Side-chain replacements in a nanobody designed against a Myxococcota anti-sigma factor

The starting design is a 118-residue nanobody modelled against the strands and adjoining loops of an anti-sigma factor from Myxococcota, possibly a single domain of that protein.

Target sequence: MKTIRHSLLAAALFALVGCGGSSYHLLGRGQAAGTDAQLQVASVAGDNRRVDLDVQHLPPPNRLGAGFETYHVWIAPAGGTPVLAGRLHYDADDRRGRLTTITPHDNFRIMVTPEPRGSSYPTGQVVLEHYVGG

Starting nanobody: EVQLVESGGGLVQPGGSLRLSCAASGYTFEDYANGWYRQAPGKGREFVAAIYPGGGTLYADSVKGRFTISRDNSKNTVYLQMNSLRAEDTAVYYCAAAVNVRGSGFYWGQGTQVTVSS

Modelled complex:
């Protein structure tokens, strides 16, 4: 099942946004069904956006496939190529992943995939995805 | 404990060059975005440059073509090469790391002074 339905729910969550940022609740898919994520996007100096991702109930990456060591977080502008924005800090005891990063884009797709550590492009299936913008 | 320690600041003439270094510790350096901000007297903190884990870079328009950010993962160090310096580049330069370990998002160094003056 695609995450397009989550876009409608994300629009409802936009109604609660205060000054200085947006908050979204993302649901995992595929092998990460049951995963929940909170995505916060706030303006920072220099027309950049601070992006905070907090993911709970996230299985260890090696359970999603042999050779997967980390979760990579990708940001792509509309119509653009994904950039590796960071790797989740994963706590196996809590099954929780976190990342803070930045982007210059007002409109972007954020995606999370399990990956070999050295991967420079997405090779795993997307487990979380959300479009920010509008 | 996340620590960021800047070095390489100083006094330089217009048109000159400086290279700033930032030694990072207390987190997995290669996993996160790192960058530089600056603050001139009486002004707010201004974005200068950032580098992502995959090598992607961002620059403020005011420094494009003159400044180059780079990183050395084996030394846990981010660099800012500043060429063709101008008086308006005078500022305290801060290393920044976008790291979310136990809920904190941005960490800053103590800053290093760069002064561009004849």
């Amino acid at each position: 099942m695609k995450t397009i339905r989550h876009s409608l729910l994300a629009a409802a969550l936009f109604a609660l946004v205060g000054c200085g940022g947006s908050s979204y609740h993302l649901l995992g898919r595929g092998q990460a069904a049951g995963t929940d994520a909170q995505l916060q996007v706030a303006s920072v100096a220099g027309d950049n956006r601070r992006v905070d991702l907090d993911v709970q109930h996230l299985p260890p990456p090696n359970r999603l496939g042999a050779g997967f060591e980390t979760y990579h977080v990708w940001i792509a502008p509309a119509g653009g190529t994904p950039v590796l924005a960071g790797r989740l800090h994963y706590d196996a005891d809590d099954r929780r992943g976190r990342l803070t990063t930045i982007t210059p884009h007002d409109n972007f797709r954020i995606m999370v995939t399990p990956e070999p550590r050295g991967s420079s492009y997405p090779t795993g299936q997307v487990v979380l995805e959300h479009y920010v913008g509008g | 404990e996340v620590q960021l320690v800047e070095s390489g600041g100083g006094l330089v003439q217009p048109g000159g060059s400086l290279r700033l270094s930032c030694a990072a510790s207390g987190y997995t350096f290669e996993d996160y975005a790192n960058g530089w901000y600056r603050q001139a007297p009486g002004k707010g903190r201004e974005f200068v440059a950032a580098i992502y884990p995959g090598g992607g870079t961002l620059y403020a328009d005011s420094v494009k073509g003159r400044f180059t950010i780079s990183r050395d993962n084996s030394k846990n160090t981010v660099y800012l090469q500043m060429n063709s310096l101008r008086a308006e580049d005078t500022a305290v330069y801060y290393c920044a790391a976008a790291v979310n370990v136990r809920g904190s998002g941005f960490y800053w160094g103590q800053g290093t002074q760069v002064t561009v003056s004849s």

Numbering is sequential along each chain and follows no antibody scheme. In the binder's CDR1, Glu30 and Asp31 form backbone hydrogen bonds with target Arg87. Both make salt bridges to target Arg117, Asp31 also pairs with the charge of Arg87, and Tyr32 rests on target Leu99. In CDR2, Tyr52 and Pro53 cover target Val83 to Gly86, and Leu58 meets target Pro104. CDR3 lies across target His89 and Arg98 to Ile102. All structures and effects described here come from computation, and none from experiment.

The first variant changes binder tyrosine 32 to phenylalanine and is predicted to weaken binding greatly. Either ring lies against target Leu99, so the contacts do not explain the cost of removing the hydroxyl. The starting design remains the parent sequence, meaning the best so far, which changes only when a variant improves on it.

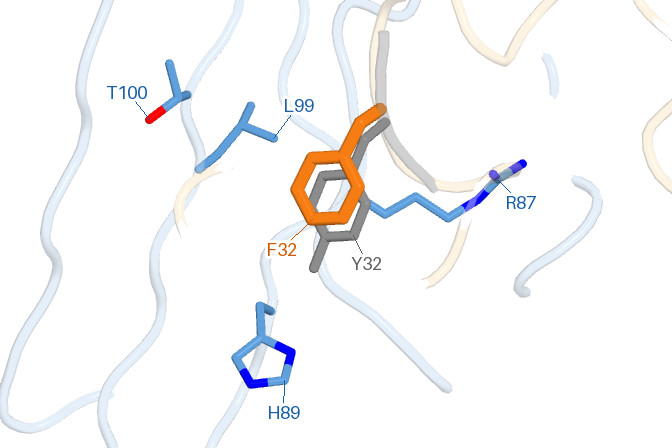
Tyrosine 32 to phenylalanine, with the old side chain gray, the new one orange, and target Arg87, His89, Leu99 and Thr100 blue. Here and below, any dashes link polar atoms that lie close in one sampled model; the text counts only contacts that most of the models share.

Changing binder tyrosine 32 to aspartate is predicted to strengthen binding. Asp32 gives up target Leu99 and finds no lasting partner, while CDR1 loses its backbone bonds to target Arg87 and the Glu30 salt bridge. However, binder Ala33 now reaches target Ile102, and binder Tyr37 hydrogen-bonds to target Asn48, suggesting an indirect benefit. This variant becomes the parent sequence.

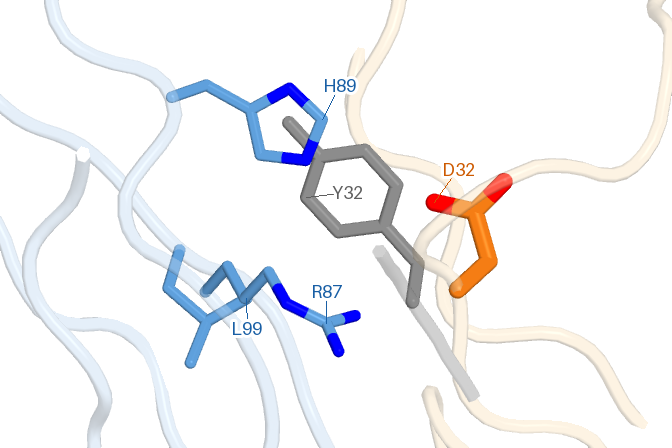
Tyrosine 32 to aspartate, beside target Arg87, His89 and Leu99.

Binder alanine 33 to leucine leaves predicted binding about the same. Both residues touch target Ile102, but the nanobody shifts. The backbone bonds to target Arg87 return and binder Asp32 bonds to target His89, while framework contacts with target Asn48 and Pro104 disappear. These changes may cancel, and Ala33 stays.

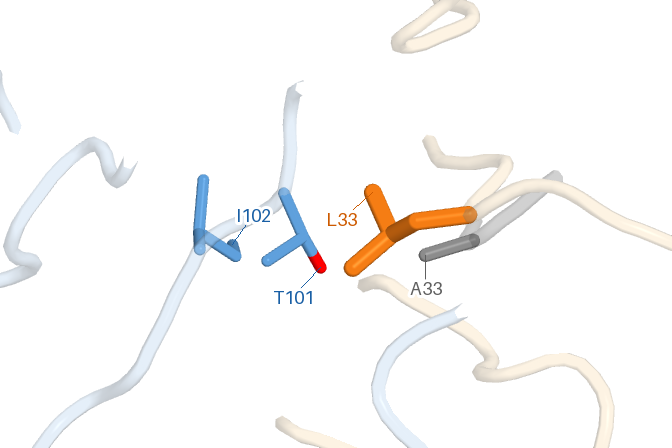
Alanine 33 to leucine, beside target Thr101 and Ile102.

Together, binder asparagine 34 to leucine, glycine 54 to tryptophan and phenylalanine 106 to tryptophan are predicted to weaken binding sharply. In the parent sequence, Phe106 sits against target Val44, Arg50 and Ile102, whereas Asn34 only grazes Ile102 and Gly54 has no stable contact. The variant cannot be placed reliably on the target. Added bulk is a plausible cause, but no single replacement can be blamed.

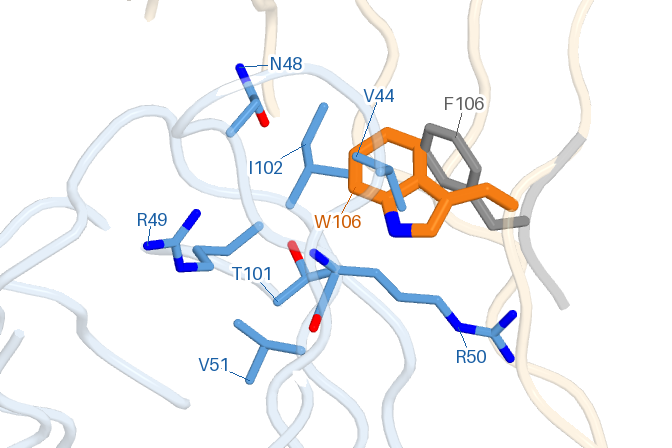
Phenylalanine 106 to tryptophan, overlaid on the parent pose near target Val44, Arg50 and Ile102.

The next variant combines binder aspartate 32 to tyrosine, alanine 33 to valine and valine 101 to glutamate, and is predicted to strengthen binding. Tyr32 regains target Leu99, and the larger Val33 touches target Thr101 as well as Ile102. Where Val101 had no steady partner, Glu101 lies against target His89 and makes backbone hydrogen bonds with His89 and Arg98. The backbone bonds to target Arg87 return and binder Pro53 meets target Leu84, although framework contacts with target Asn48 and Pro104 are lost. All three replacements enter the parent sequence, their separate contributions unresolved.

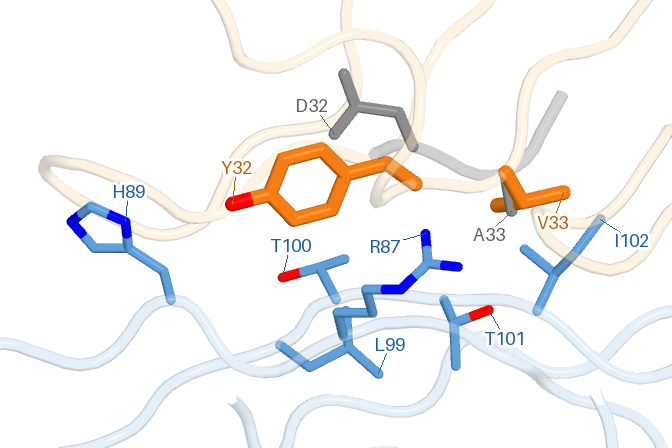
Alanine 33 to valine and aspartate 32 to tyrosine, with target Arg87, His89 and Leu99 to Ile102.

Shortening binder glutamate 101 to aspartate is predicted to weaken binding. The charge is unchanged, but the packing and backbone bonds at target His89 and Arg98 dwindle to marginal contact. Side-chain length therefore appears to matter here, and Glu101 is kept.

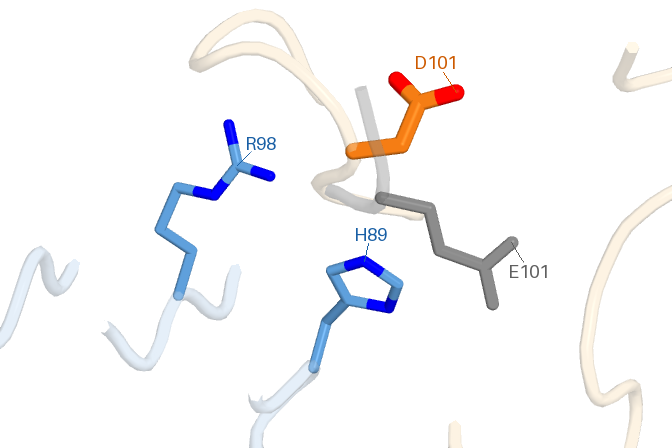
Glutamate 101 to aspartate, beside target His89 and Arg98.

For binder alanine 50 to tryptophan, valine 99 to threonine and asparagine 100 to alanine, the prediction is much weaker binding. Ala50 and Val99 only brush the target, but Asn100 lies along target Arg98, Leu99 and Thr100 and hydrogen-bonds to Thr100. No dependable pose emerges for the variant, so the loss of that bond cannot be separated from other effects, such as crowding by tryptophan.

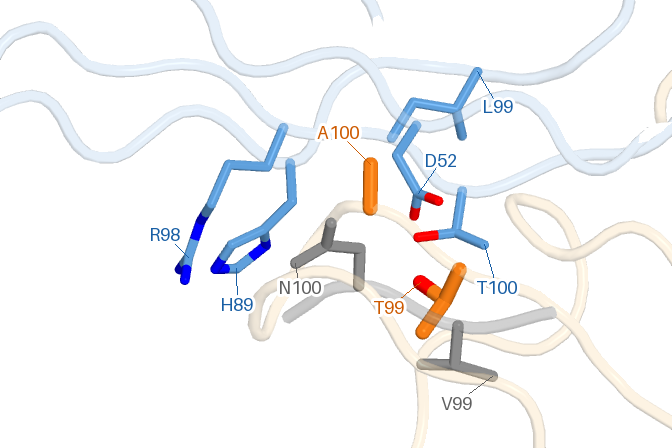
Asparagine 100 to alanine and valine 99 to threonine, overlaid on the parent pose near target Arg98, Leu99 and Thr100.

Reversing a charge with binder arginine 102 to glutamate has little effect on predicted binding. An acid might be expected to attract target Arg98, but both side chains only skim it, probably too loosely for charge to matter. Arg102 is retained.

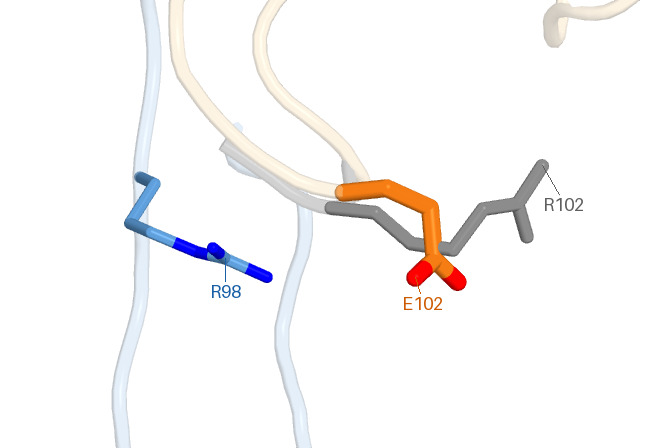
Arginine 102 to glutamate, beside target Arg98.

Binder leucine 58 to asparagine is predicted to be roughly neutral. The polar side chain still meets target Pro104. Binder Tyr37, Phe47 and Ala98 gain contacts with target Asn48, Gly46 and Thr101, respectively, but these bring no net advantage and the replacement is not adopted.

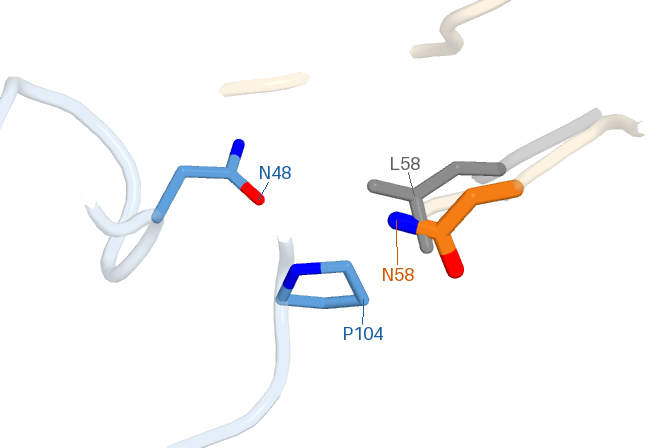
Leucine 58 to asparagine, beside target Asn48 and Pro104.

Lengthening binder asparagine 100 to glutamine is predicted to weaken binding. Glutamine preserves the packing along target Arg98 to Thr100 and the hydrogen bond to Thr100, yet binder Glu101 loses its backbone bond to Arg98. Accommodating the extra methylene may displace the neighboring backbone.

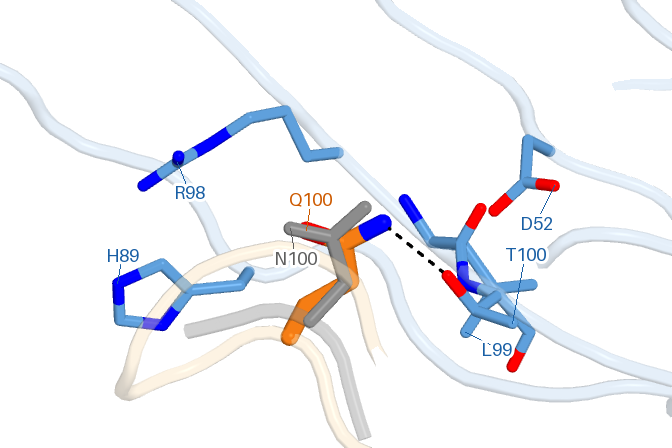
Asparagine 100 to glutamine, with target Arg98, Leu99 and Thr100.

With binder asparagine 100 to tyrosine, predicted binding weakens greatly. The ring touches target Arg98 and Leu99 and hydrogen-bonds to Arg98, but leaves Thr100. Binder Glu101 again loses its bond to Arg98, and binder Ser104 loses hydrogen bonds to target Arg50 and Asp52. The large ring seems to unsettle CDR3 beyond its own position.

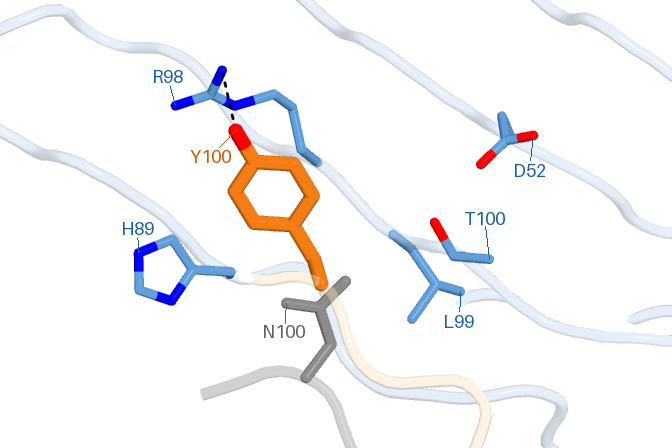
Asparagine 100 to tyrosine, with target Asp52, His89 and Arg98 to Thr100.

Changing binder threonine 28 to glycine makes essentially no difference to predicted binding. Only a glancing contact with target Arg117 disappears, which suggests that this side chain contributes little. The parent sequence keeps Thr28.

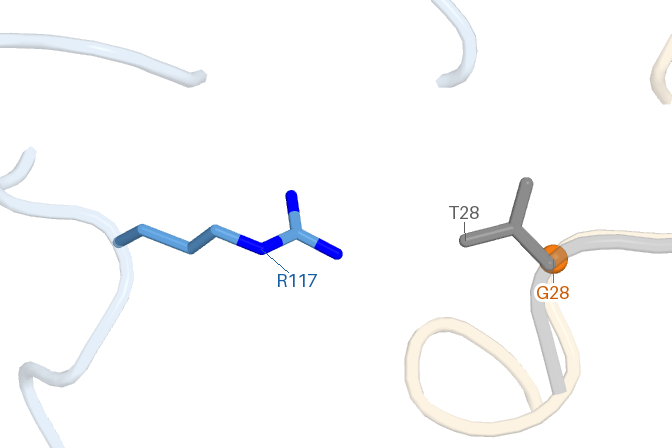
Threonine 28 to glycine, beside target Arg117.

Binder aspartate 31 to serine is predicted to weaken binding severely. Aspartate pairs with target Arg87 and Arg117 and also joins Arg87 backbone to backbone, whereas serine holds no persistent contact. The negative charge probably anchors this part of CDR1 and helps align its backbone.

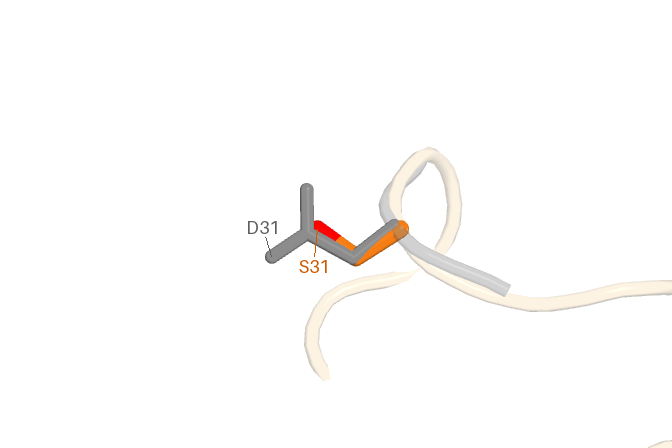
Aspartate 31 to serine, with the parent binder overlaid on the variant's pose and no target residue near enough to draw.

When binder proline 53 is changed to arginine, binding is predicted to weaken greatly. Proline fits against target Leu84, Ala85 and Gly86, while the variant has no trustworthy placement. A long, charged side chain is likely a poor match for this close, nonpolar contact, and CDR2 may also miss proline's rigidity.

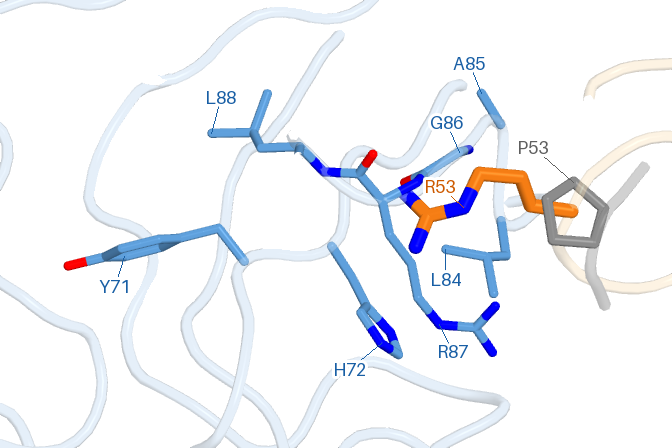
Proline 53 to arginine, overlaid on the parent pose near target Tyr71, His72 and Leu84 to Leu88.

Combining binder aspartate 31 to asparagine, valine 99 to leucine and glutamate 101 to glutamine yields far weaker predicted binding. The acids that engaged target Arg87, Arg117 and His89 become neutral amides, and a residue at the edge of target Thr100 grows. The resulting pose is uncertain. Loss of charge at position 31 would agree with the serine result, but this variant does not isolate it.

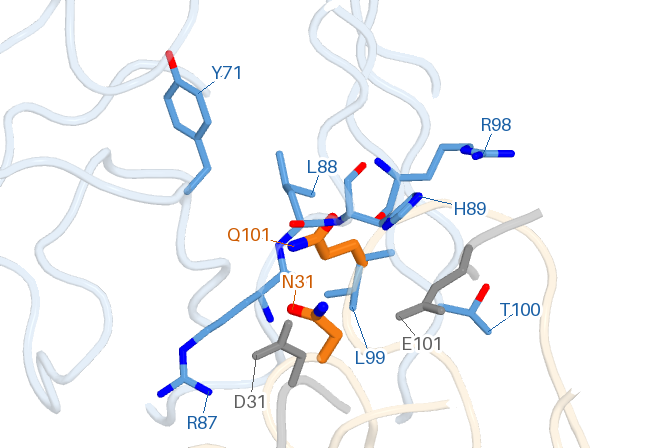
Glutamate 101 to glutamine and aspartate 31 to asparagine, overlaid on the parent pose near target Arg87, His89 and Arg98.

Binder asparagine 100 to isoleucine is predicted to weaken binding. The nonpolar side chain contacts target His89 and Arg98 but cannot hydrogen-bond to Thr100. Bonds from binder Glu101 to target Arg98 and from binder Ser104 to target Asp52 and Thr100 also vanish. As with glutamine and tyrosine, the surrounding loop appears better served by the small amide, and Asn100 stays.

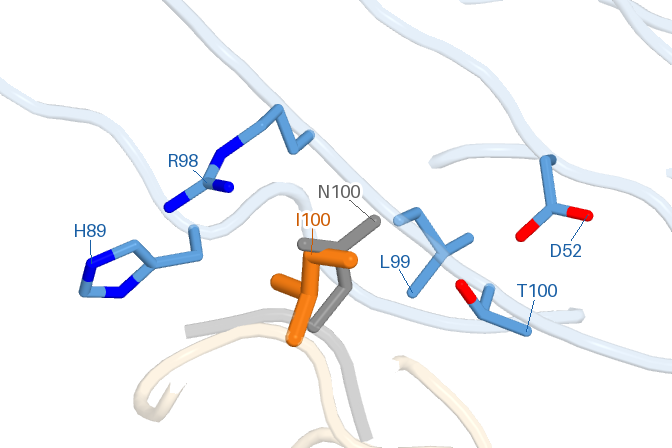
Asparagine 100 to isoleucine, with target Asp52, His89 and Arg98 to Thr100.

Changing binder leucine 58 to phenylalanine is predicted to strengthen binding. Leucine, like asparagine, reaches only target Pro104, whereas the aromatic ring spreads over Ile102, Thr103 and Pro104. Broader coverage of this largely nonpolar patch probably accounts for the gain, and Phe58 is adopted.

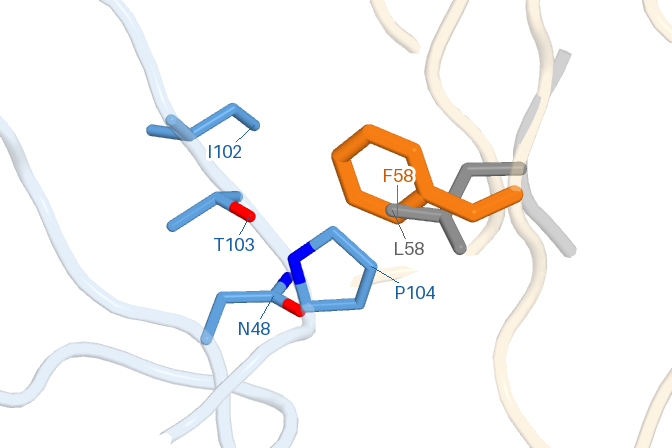
Leucine 58 to phenylalanine, with target Asn48, Ile102, Thr103 and Pro104.

This variant is the best overall, with a confidently modelled interface and much stronger predicted binding than the starting design. It carries alanine 33 to valine, leucine 58 to phenylalanine and valine 101 to glutamate, with position 32 back at tyrosine.

Final nanobody: EVQLVESGGGLVQPGGSLRLSCAASGYTFEDYVNGWYRQAPGKGREFVAAIYPGGGTFYADSVKGRFTISRDNSKNTVYLQMNSLRAEDTAVYYCAAAVNERGSGFYWGQGTQVTVSS

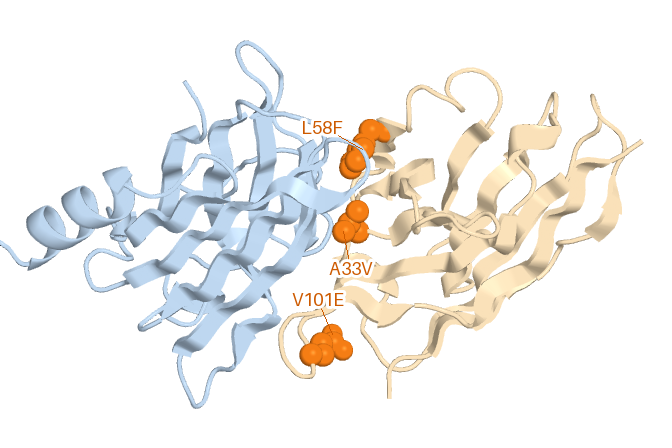
The whole final complex, with the target pale blue, the binder pale orange and side chains that differ from the start as orange spheres.

Against this target, the predictions favor a binder with aspartate at 31 facing target Arg87 and Arg117, a small amide at 100 bonding to target Thr100, and glutamate rather than aspartate at 101 beside target His89. They also favor close nonpolar packing, with binder Pro53 and the untested Tyr52 on target Val83 to Gly86, and an aromatic ring at 58 over target Ile102 to Pro104. Binder Tyr32 and Val33 cover target Leu99, Thr101 and Ile102, although their benefit is seen only in combination with Glu101. Binder positions 28 and 102 tolerate the replacements tried. The predictions argue against removing the acid at 31, placing phenylalanine at 32 or arginine at 53, and making residue 100 longer, bulkier or nonpolar. Both combinations that introduce tryptophan are also disfavored.